The target is a CARD domain-containing protein from Patella caerulea: MATEDERSRGRMNDSDYDVIQRNTPYLREQLIGKDIVDIMFAKHIINRDQVVEVDKQMKKSRPEGIRVLLGFLMDSGGVNAMEPFIECLNDAGFKHVADKLKRDRQVTADAKYVD

The starting antibody Fv, with heavy (H:) and light (L:) chains each numbered sequentially, is: VH: QVQLPESGPRLVKPSETLSLTCSVSGESVSNYNYIWTWIRQHPGKGLEWIGNILNGRRPRYSPSLKTRLTISIDTSKNQFYLRLNSATAADTAVYYCAREFNEPPPGKNLNEDGEVWGQGTTVTVSS VL: DIVMTQSPLSLPVTPGEPASISCRSSQSLQRKSGINFLDWYLQKPGQSPQLLIYLASYRVSGVPDRFSGSGSGTYFTLKISRVEAEDVGVYYCMQLVKSPRTFGQGTKVEIK

Computed backbone of the complex, before any changes:
């Protein structure tokens, strides 16, 4: 039986949202190339309108296009979008970025339990 | 069954605001799996995309209309709206609201309830 | 804006015969990944448009398999292998590779 979380395309959960938000400057710097956008589309993280908007913004400025892409990921990619996003990063050749997000995700999870 | 009846004045005077309501039943306008869209069809011509909105996000507008256009959602009434200021005769059209799927298609395709359109409402801009 | 040009604009058919509609775009609709952002709609008489084919070749669930879409880049085709009376109406292609979305002029398919 599928859960609502598996089928939801809403806001990323708070923990993962914070990981992406803290890493936004790093991600804007590191994500060079356009393949990530189509891979995220294929993995159901973003829709066709969002692909078009990211392309438009990337023509102006790649870092701005990445900021817009990350906004779509965080706000509408789904509650559990971090895992498919990490897969996209690996598929697009950004393993070092994927590994950093995995580490920061674990650090954030550990800090949550310190209280 | 999802239904999307459009309503609003059928006659609008030039320079006035064209205002339409899409009343959604069978689905919540706050469901993040869907995007709520306005399209119009001009007399004897093809279709024109107007804009869309995902609940909780800024609406997206056709560039040619965006300076006059507002799209909004009211989750408590389960409705979304079109306002087009400074109407002209060129705005005469059949106006449709639609529910679009907010998920890329592949796999088993869109389901039978995929994209759903209202019946359309004719708006005439004339003195 | 990307201009979408359909051919023919009017297509009289006999039931049981094949039909073919083409759609040409002023710019490529193909992503680097190979995905084409082109959809086909049918507007039956007195009805609102309905989506038939998305991403050039995928049928919406419930659309009969006599409908098929093909093509890439700037040239796309919708084929009906055996036209039935319920297939009459106006067919539109639409691109979504650039904002704003744009539609072709329509192809009116009618009996005889």
């Amino acid at each position: 039986m599928a859960t609502e979380d598996e089928r939801s395309r809403g806001r990323m959960n708070d923990s993962d949202y914070d990981v992406i938000q803290r890493n936004t400057p790093y991600l804007r710097e590191q994500l060079i190339g356009k393949d990530i956008v189509d891979i995220m589309f294929a993995k159901h993280i973003i829709n066709r309108d969002q692909v078009v908007e990211v392309d438009k913004q990337m023509k102006k400025s790649r870092p701005e296009g990445i900021r817009v892409l990350l906004g779509f990921l965080m706000d509408s990619g789904g509650v559990n979008a971090m895992e498919p996003f990490i897969e996209c990063l690996n598929d697009a050749g950004f393993k070092h970025v994927a590994d950093k997000l995995k580490r920061d995700r674990q650090v954030t999870a550990d800090a949550k339990y310190v209280d | 069954q999802v239904q999307l009846p459009e309503s609003g004045p059928r006659l609008v005077k030039p320079s006035e605001t064209l205002s339409l309501t899409c009343s959604v039943s069978g689905e919540s306008v706050s469901n993040y799996n869907y995007i709520w869209t306005w399209i119009r069809q001009h007399p004897g011509k093809g279709l024109e995309w107007i804009g869309n909105i995902l609940n909780g996000r800024r609406p997206r507008y056709s560039p040619s209309l965006k300076t006059r256009l507002t799209i909004s959602i009211d989750t408590s009434k389960n409705q979304f709206y079109l306002r087009l200021n400074s109407a002209t005769a060129a705005d005469t059209a059949v106006y449709y609201c639609a529910r679009e799927f907010n998920e890329p298609p592949p796999g088993k395709n869109l389901n039978e309830d995929g994209e759903v359109w209202g019946q359309g409402t004719t708006v005439t801009v004339s003195s | 804006d990307i201009v979408m040009t359909q051919s023919p604009l009017s297509l009289p058919v006999t039931p049981g015969e094949p039909a073919s509609i083409s759609c040409r775009s002023s710019q490529s609709l193909q992503r680097k990944s190979g995905i084409n952002f082109l959809d086909w709609y049918l507007q039956k008489p007195g009805q609102s448009p309905q989506l038939l084919i998305y991403l050039a070749s995928y049928r919406v669930s419930g659309v009969p398999d006599r409908f098929s879409g093909s093509g890439s880049g700037t040239y796309f085709t919708l084929k009906i292998s055996r036209v039935e009376a319920e297939d009459v109406g106006v067919y539109y292609c639409m691109q979504l590779v650039k904002s704003p979305r744009t539609f072709g002029q329509g192809t009116k398919v009618e009996i005889k």

All structures and binding effects here are model predictions, so experiments might show something different.

Step 1 is H:Asn52Asp + H:Asn102Trp + L:Phe37Tyr. The asparagines hydrogen-bond to target Asp49 and Asn47 respectively, and L:Phe37 in CDR-L1 packs against target Phe41, Arg48 and Val51. In predicted binding against the parent sequence, the advantage goes to the parent by a wide margin. The variant cannot be placed reliably on the target. Repulsion between H:Asp52 and target Asp49 is one plausible cause.

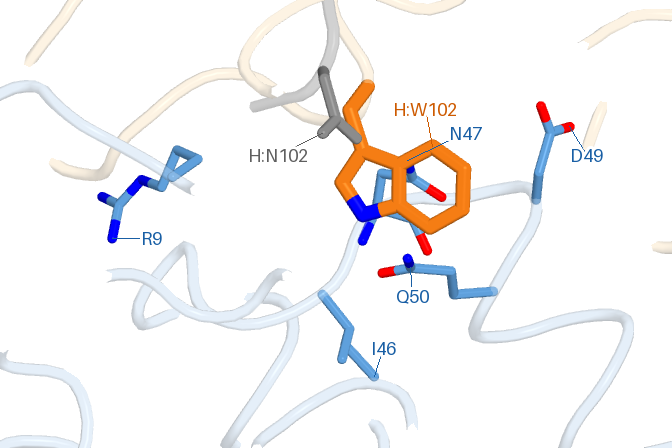
H:Asn102Trp superposed near target Arg9, Ile46, Asn47, Asp49 and Gln50, with the old side chain gray, the new one orange and the target blue. These views use one predicted model apiece and draw its polar contacts as dashes; only those that persist from model to model count as bonds in the text.

Step 2 is H:Arg57Trp + L:Asp39Gly. H:Arg57 in CDR-H2 lies against target Asp75 and hydrogen-bonds to its backbone, while L:Asp39 in CDR-L1 forms a salt bridge with target Arg48. Relative to the parent sequence, the pair is predicted to strongly disfavor complex formation. No dependable binding mode emerges. Glycine cannot keep the salt bridge, and tryptophan probably reaches the backbone less readily than arginine.

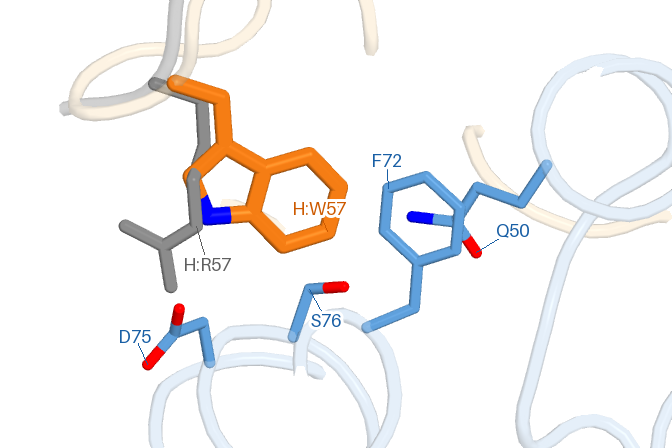
H:Arg57Trp superposed near target Gln50, Phe72, Asp75 and Ser76.

Step 3 is H:Tyr32Lys + H:Asn52Ser + L:Phe37Ile. H:Tyr32 in CDR-H1 rests on target Arg9 and Gly10, H:Asn52 bonds to target Asp49, and L:Phe37 covers target Phe41, Arg48 and Val51. The computed verdict is strongly destabilizing for binding. The new contacts are uncertain. Two aromatic surfaces are removed, lysine may repel target Arg9, and serine may be too short for the hydrogen bond.

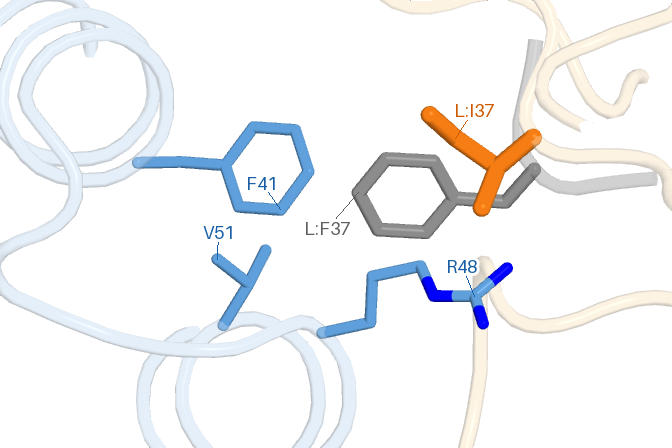
L:Phe37Ile superposed near target Phe41, Arg48 and Val51.

Step 4 is H:Leu54Phe + H:Pro104Phe + H:Asn109Lys. H:Leu54 in CDR-H2 grazes target Ser76. In CDR-H3, H:Pro104 sits against target Phe41, His44 and Ile46, while H:Asn109 makes no lasting contact. Predicted binding shows a gain over the parent sequence, and this variant becomes the parent. H:Phe54 now packs against target Ser76, but neither H:Phe104 nor H:Lys109 holds a steady contact. The larger ring at H:54 may fill a gap, though its effect cannot be separated from the other mutations.

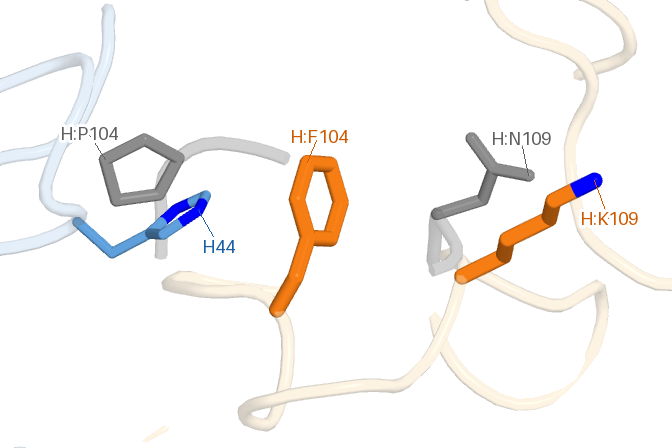
H:Pro104Phe + H:Asn109Lys superposed, with target His44.

Step 5 is H:Asn52Asp + L:Leu55Gln. H:Asn52 in CDR-H2 hydrogen-bonds to target Asp49, and L:Leu55 in CDR-L2 lies along target Arg48. This variant is predicted to bind far worse. It has no reliable pose. An acid again replaces a hydrogen-bond donor facing target Asp49, and glutamine may cover the hydrocarbon stem of target Arg48 less well than leucine.

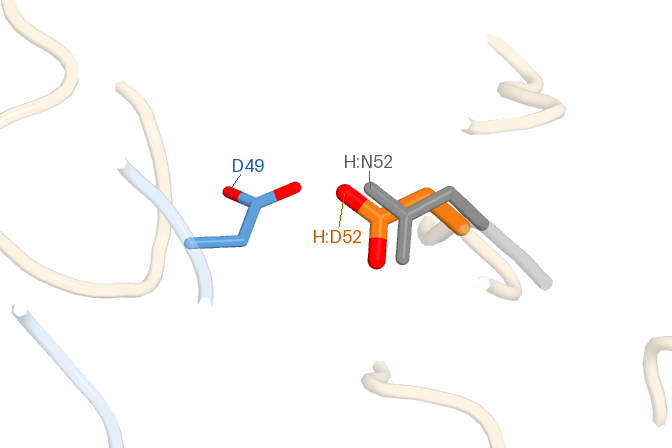
H:Asn52Asp superposed near target Asp49.

Step 6 is L:Tyr54Phe + L:Arg101Asn. The framework residue L:Tyr54 has no regular target contact, whereas L:Arg101 in CDR-L3 forms a salt bridge with target Asp49. Between variant and parent sequence, the predicted binding advantage lies heavily with the parent. The modelled complex is uncertain, but losing the positive charge opposite target Asp49 is the likelier cause.

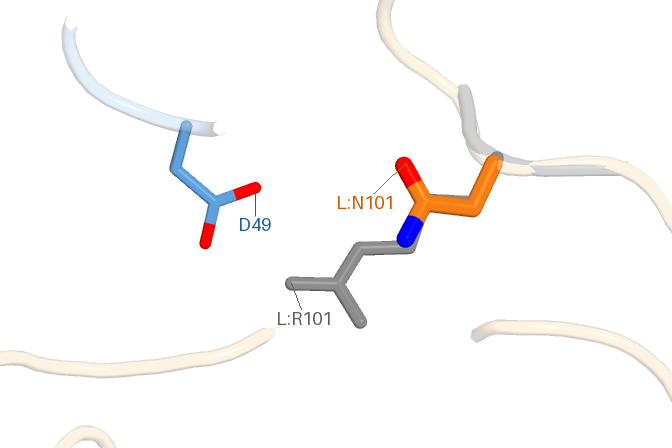
L:Arg101Asn superposed near target Asp49.

Step 7 is L:Leu55Thr + L:Arg101Tyr, replacing a packing partner of target Arg48 and the salt-bridge partner of target Asp49. Relative to the parent sequence, these mutations are expected to greatly disfavor complex formation. New contacts cannot be assigned with confidence. Tyrosine, like asparagine, is uncharged, which suggests that bulk and hydrogen bonding do not substitute for the salt bridge. The shorter threonine may also contribute.

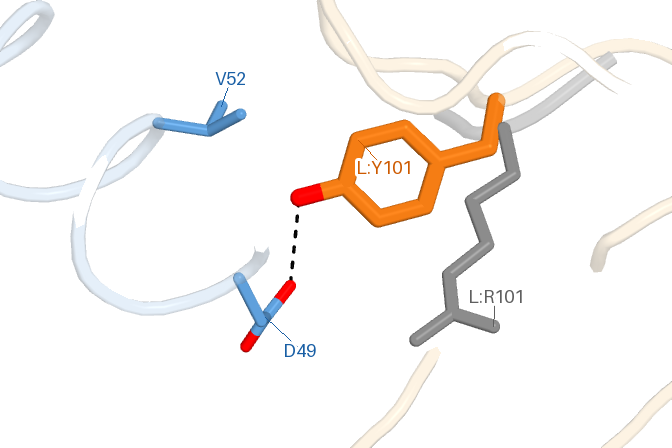
L:Arg101Tyr with target Asp49 and Val52.

Step 8 is H:Asn33Thr + L:Phe37Tyr. H:Asn33 in CDR-H1 only brushes target Arg7 and Arg9, while L:Phe37 packs against target Phe41, Arg48 and Val51. The change is computed to be strongly destabilizing for binding. No clear pose results. The added tyrosine hydroxyl may lack room or a polar partner in this patch.

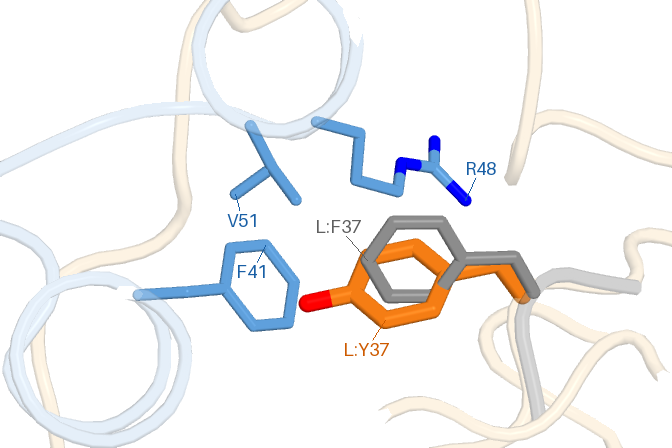
L:Phe37Tyr superposed near target Phe41, Arg48 and Val51.

Step 9 is L:Lys32Leu + L:Phe37Tyr, both in CDR-L1. L:Lys32 lightly touches target Asp35 and Asp38, and L:Phe37 occupies the same patch as before. For binding, the predicted result is a large loss relative to the parent sequence. The placement is again unresolved. Three combinations containing L:Phe37Tyr now fare alike, casting suspicion on the hydroxyl, although removing a lysine near two acids could also hurt.

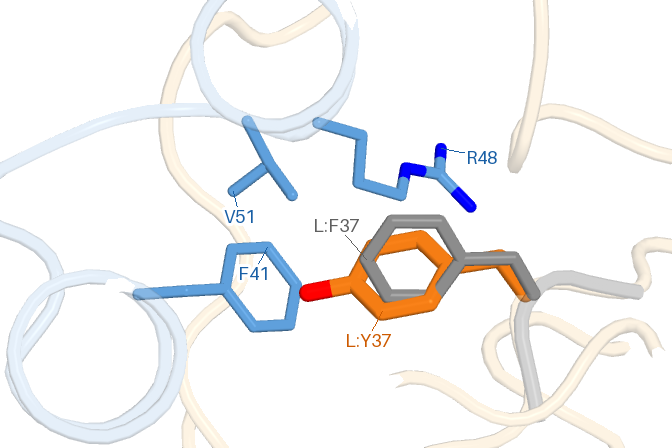
L:Phe37Tyr in superposition beside target Phe41, Arg48 and Val51.

Step 10 is H:Asn33Arg + L:Leu96Ile. H:Asn33 skims target Arg7 and Arg9, and L:Leu96 in CDR-L3 presses on target Arg48. The variant is predicted to bind better, and both mutations are carried forward. H:Arg33 just reaches target Arg9, and L:Ile96 still packs against target Arg48. Isoleucine's branching may fit better, but these similar contacts do not explain the gain.

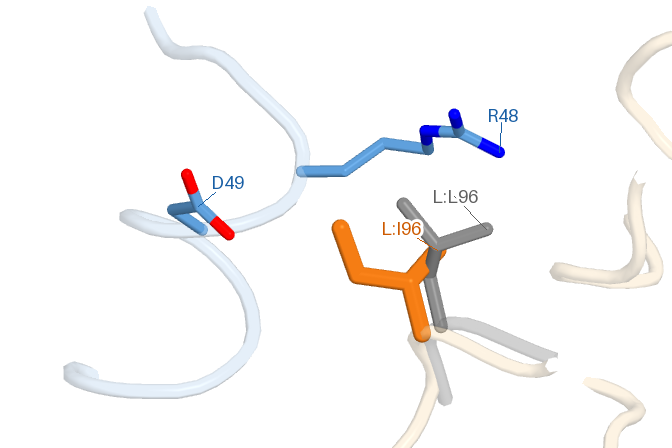
L:Leu96Ile with target Arg48 and Asp49.

Step 11 is H:Arg60Asn + L:Phe37Leu. H:Arg60 in CDR-H2 lies against target Asp49, and L:Phe37 against target Phe41, Arg48 and Val51. In computed binding, the parent sequence has a large advantage. The variant finds no trustworthy pose. Leucine, like isoleucine earlier, is hydrophobic but lacks a flat ring, so shape may matter at L:37. Losing a positive charge near target Asp49 could add to the cost.

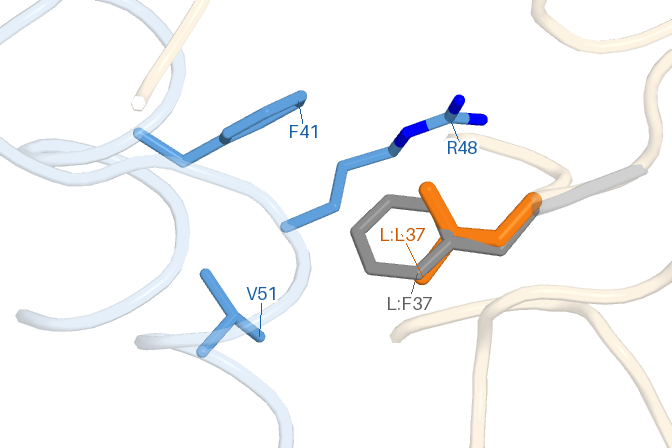
L:Phe37Leu superposed near target Phe41, Arg48 and Val51.

Step 12 is L:Phe37Lys + L:Lys98Trp. L:Phe37 has its usual packing, and L:Lys98 in CDR-L3 sits near the like-charged target Lys59. Relative to the parent sequence, the pair is predicted to sharply disfavor complex formation. Its contacts are undetermined. Any relief of repulsion at L:98 is probably outweighed by exchanging a ring for a positive charge beside target Arg48.

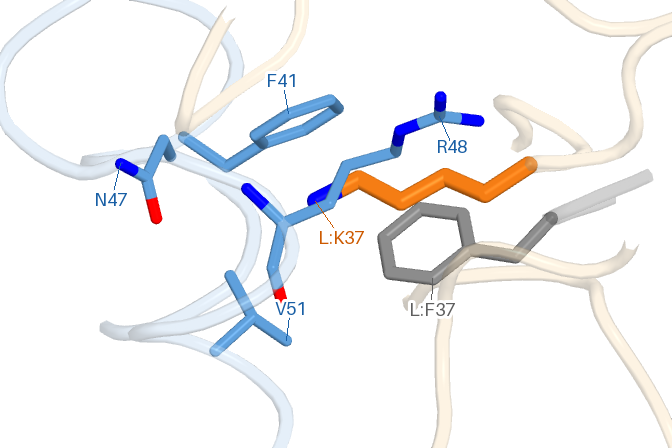
L:Phe37Lys superposed near target Phe41, Asn47, Arg48 and Val51.

Step 13 is H:Phe104Val + L:Ser33Pro. In the current parent sequence, H:Phe104 leans on target Arg48, and L:Ser33 in CDR-L1 hydrogen-bonds to target Asp38 through both backbone and side chain. The modelled verdict is strongly destabilizing for binding. No reliable complex is found. Proline has neither a backbone NH nor a hydroxyl to offer target Asp38, and valine has less reach than phenylalanine, so either could be responsible.

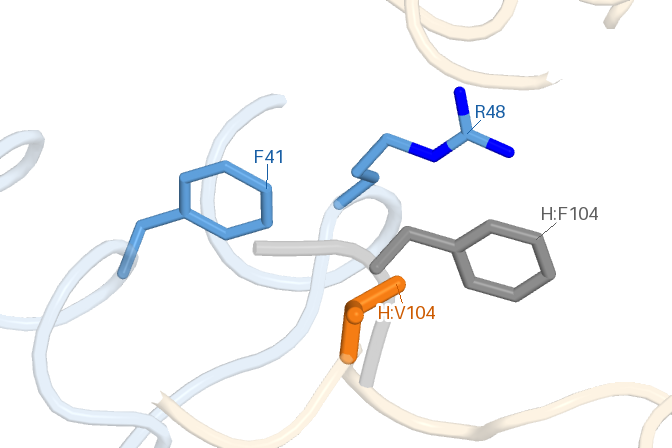
H:Phe104Val superposed near target Phe41 and Arg48.

Step 14 is H:Asn102Asp + H:Glu103Tyr, both in CDR-H3. H:Asn102 packs against and hydrogen-bonds to target Asn47, and H:Glu103 rests on target His44. The predicted result is a gain in binding over the parent sequence, which this variant replaces. H:Asp102 keeps the target Asn47 contacts and adds a salt bridge to target Arg9, while H:Tyr103 only grazes target Phe41 and Arg48.

Nearby, H:Phe104 moves from target Arg48 to target His44, Ile46 and Asn47, and H:Pro105 and H:Pro106 lose their packing against target His44 and Phe41 respectively. The new charge pair is a plausible reason for the gain, but the repacked loop may share the credit.

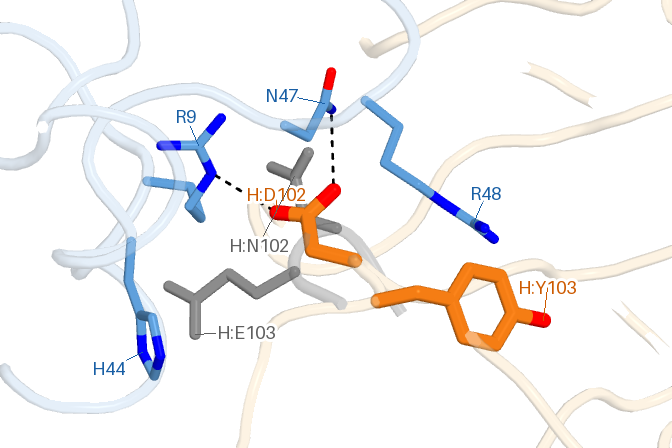
H:Asn102Asp + H:Glu103Tyr with target Arg9, His44, Asn47 and Arg48.

Step 15 is H:Pro106Asn + L:Arg31His. H:Pro106 in CDR-H3 now has no persistent contact, while L:Arg31 in CDR-L1 forms salt bridges with target Asp38 and Asp55. This variant is expected to bind far worse. The Fv adopts a different pose, with L:His31 against target Arg48 and hydrogen-bonded to target Asp49, and H:Asn106 without a steady partner. The shorter, mostly neutral histidine probably cannot bridge the two acids as arginine does.

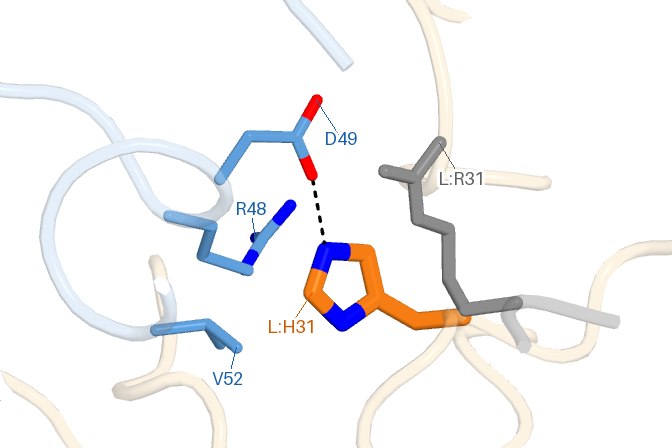
L:Arg31His superposed near target Arg48, Asp49 and Val52.

Step 16 is H:Arg60His + H:Pro106Asn. H:Arg60 packs against target Asp49, and H:Pro106 has no steady partner. Compared on predicted binding, the advantage goes to the parent sequence. Neither new residue holds a target contact, although L:Ser33 regains a backbone hydrogen bond to target Asp38. Losing the arginine beside target Asp49 likely matters, and removing proline may loosen CDR-H3.

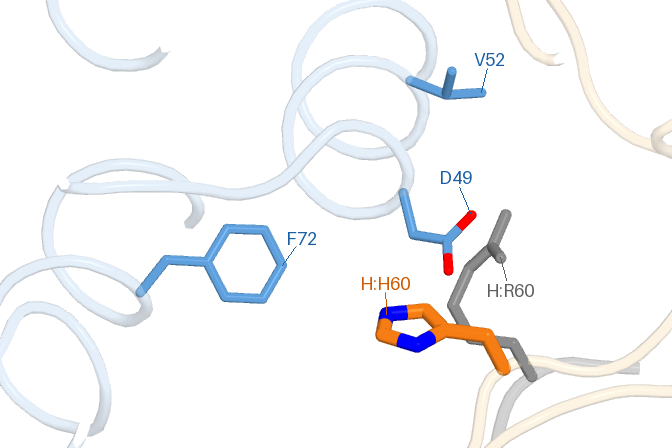
H:Arg60His with target Asp49, Val52 and Phe72.

The best design overall comes from step 14 and is predicted to bind far better than the starting Fv, with a confidently modelled interface. It carries H:Asn33Arg + H:Leu54Phe + H:Asn102Asp + H:Glu103Tyr + H:Pro104Phe + H:Asn109Lys + L:Leu96Ile.

Its sequence is: VH: QVQLPESGPRLVKPSETLSLTCSVSGESVSNYRYIWTWIRQHPGKGLEWIGNIFNGRRPRYSPSLKTRLTISIDTSKNQFYLRLNSATAADTAVYYCAREFDYFPPGKKLNEDGEVWGQGTTVTVSS VL: DIVMTQSPLSLPVTPGEPASISCRSSQSLQRKSGINFLDWYLQKPGQSPQLLIYLASYRVSGVPDRFSGSGSGTYFTLKISRVEAEDVGVYYCMQIVKSPRTFGQGTKVEIK

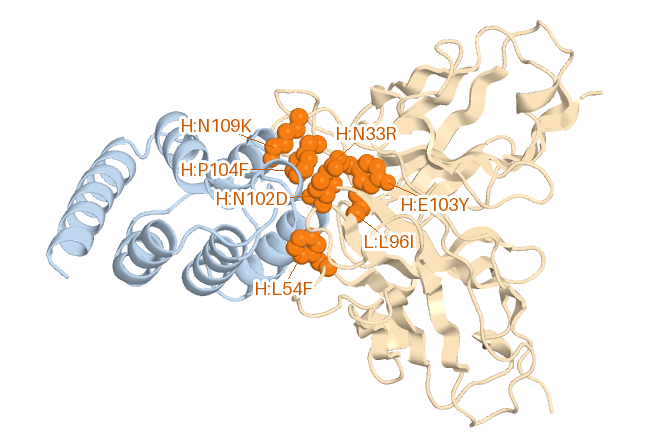
The final complex, with the target pale blue, the binder pale orange and side chains that differ from the start as orange spheres.

The predictions favor a binder that complements both target Arg48 and its neighbor Asp49, although no mutation is tested alone and each preference is an inference. Around target Arg48 and Phe41, they favor phenylalanine at L:37, aliphatic residues at L:55 and L:96, and an acid at L:39. Around target Asp49, they favor arginines at L:101 and H:60 and asparagine at H:52. Target Asp38 and Asp55 are best met by L:Arg31, with L:Ser33 alongside, and target Asp75 by H:Arg57.

Predicted gains come mostly with heavy-chain changes around this core: an acid at H:102 facing target Arg9, and aromatic rings at H:54 on target Ser76 and at H:104 on target Phe41, His44 and Ile46. The predictions disfavor replacing L:Phe37, even with tyrosine, placing an acid at H:52 or proline at L:33, and removing the charges at L:31, L:39 or L:101.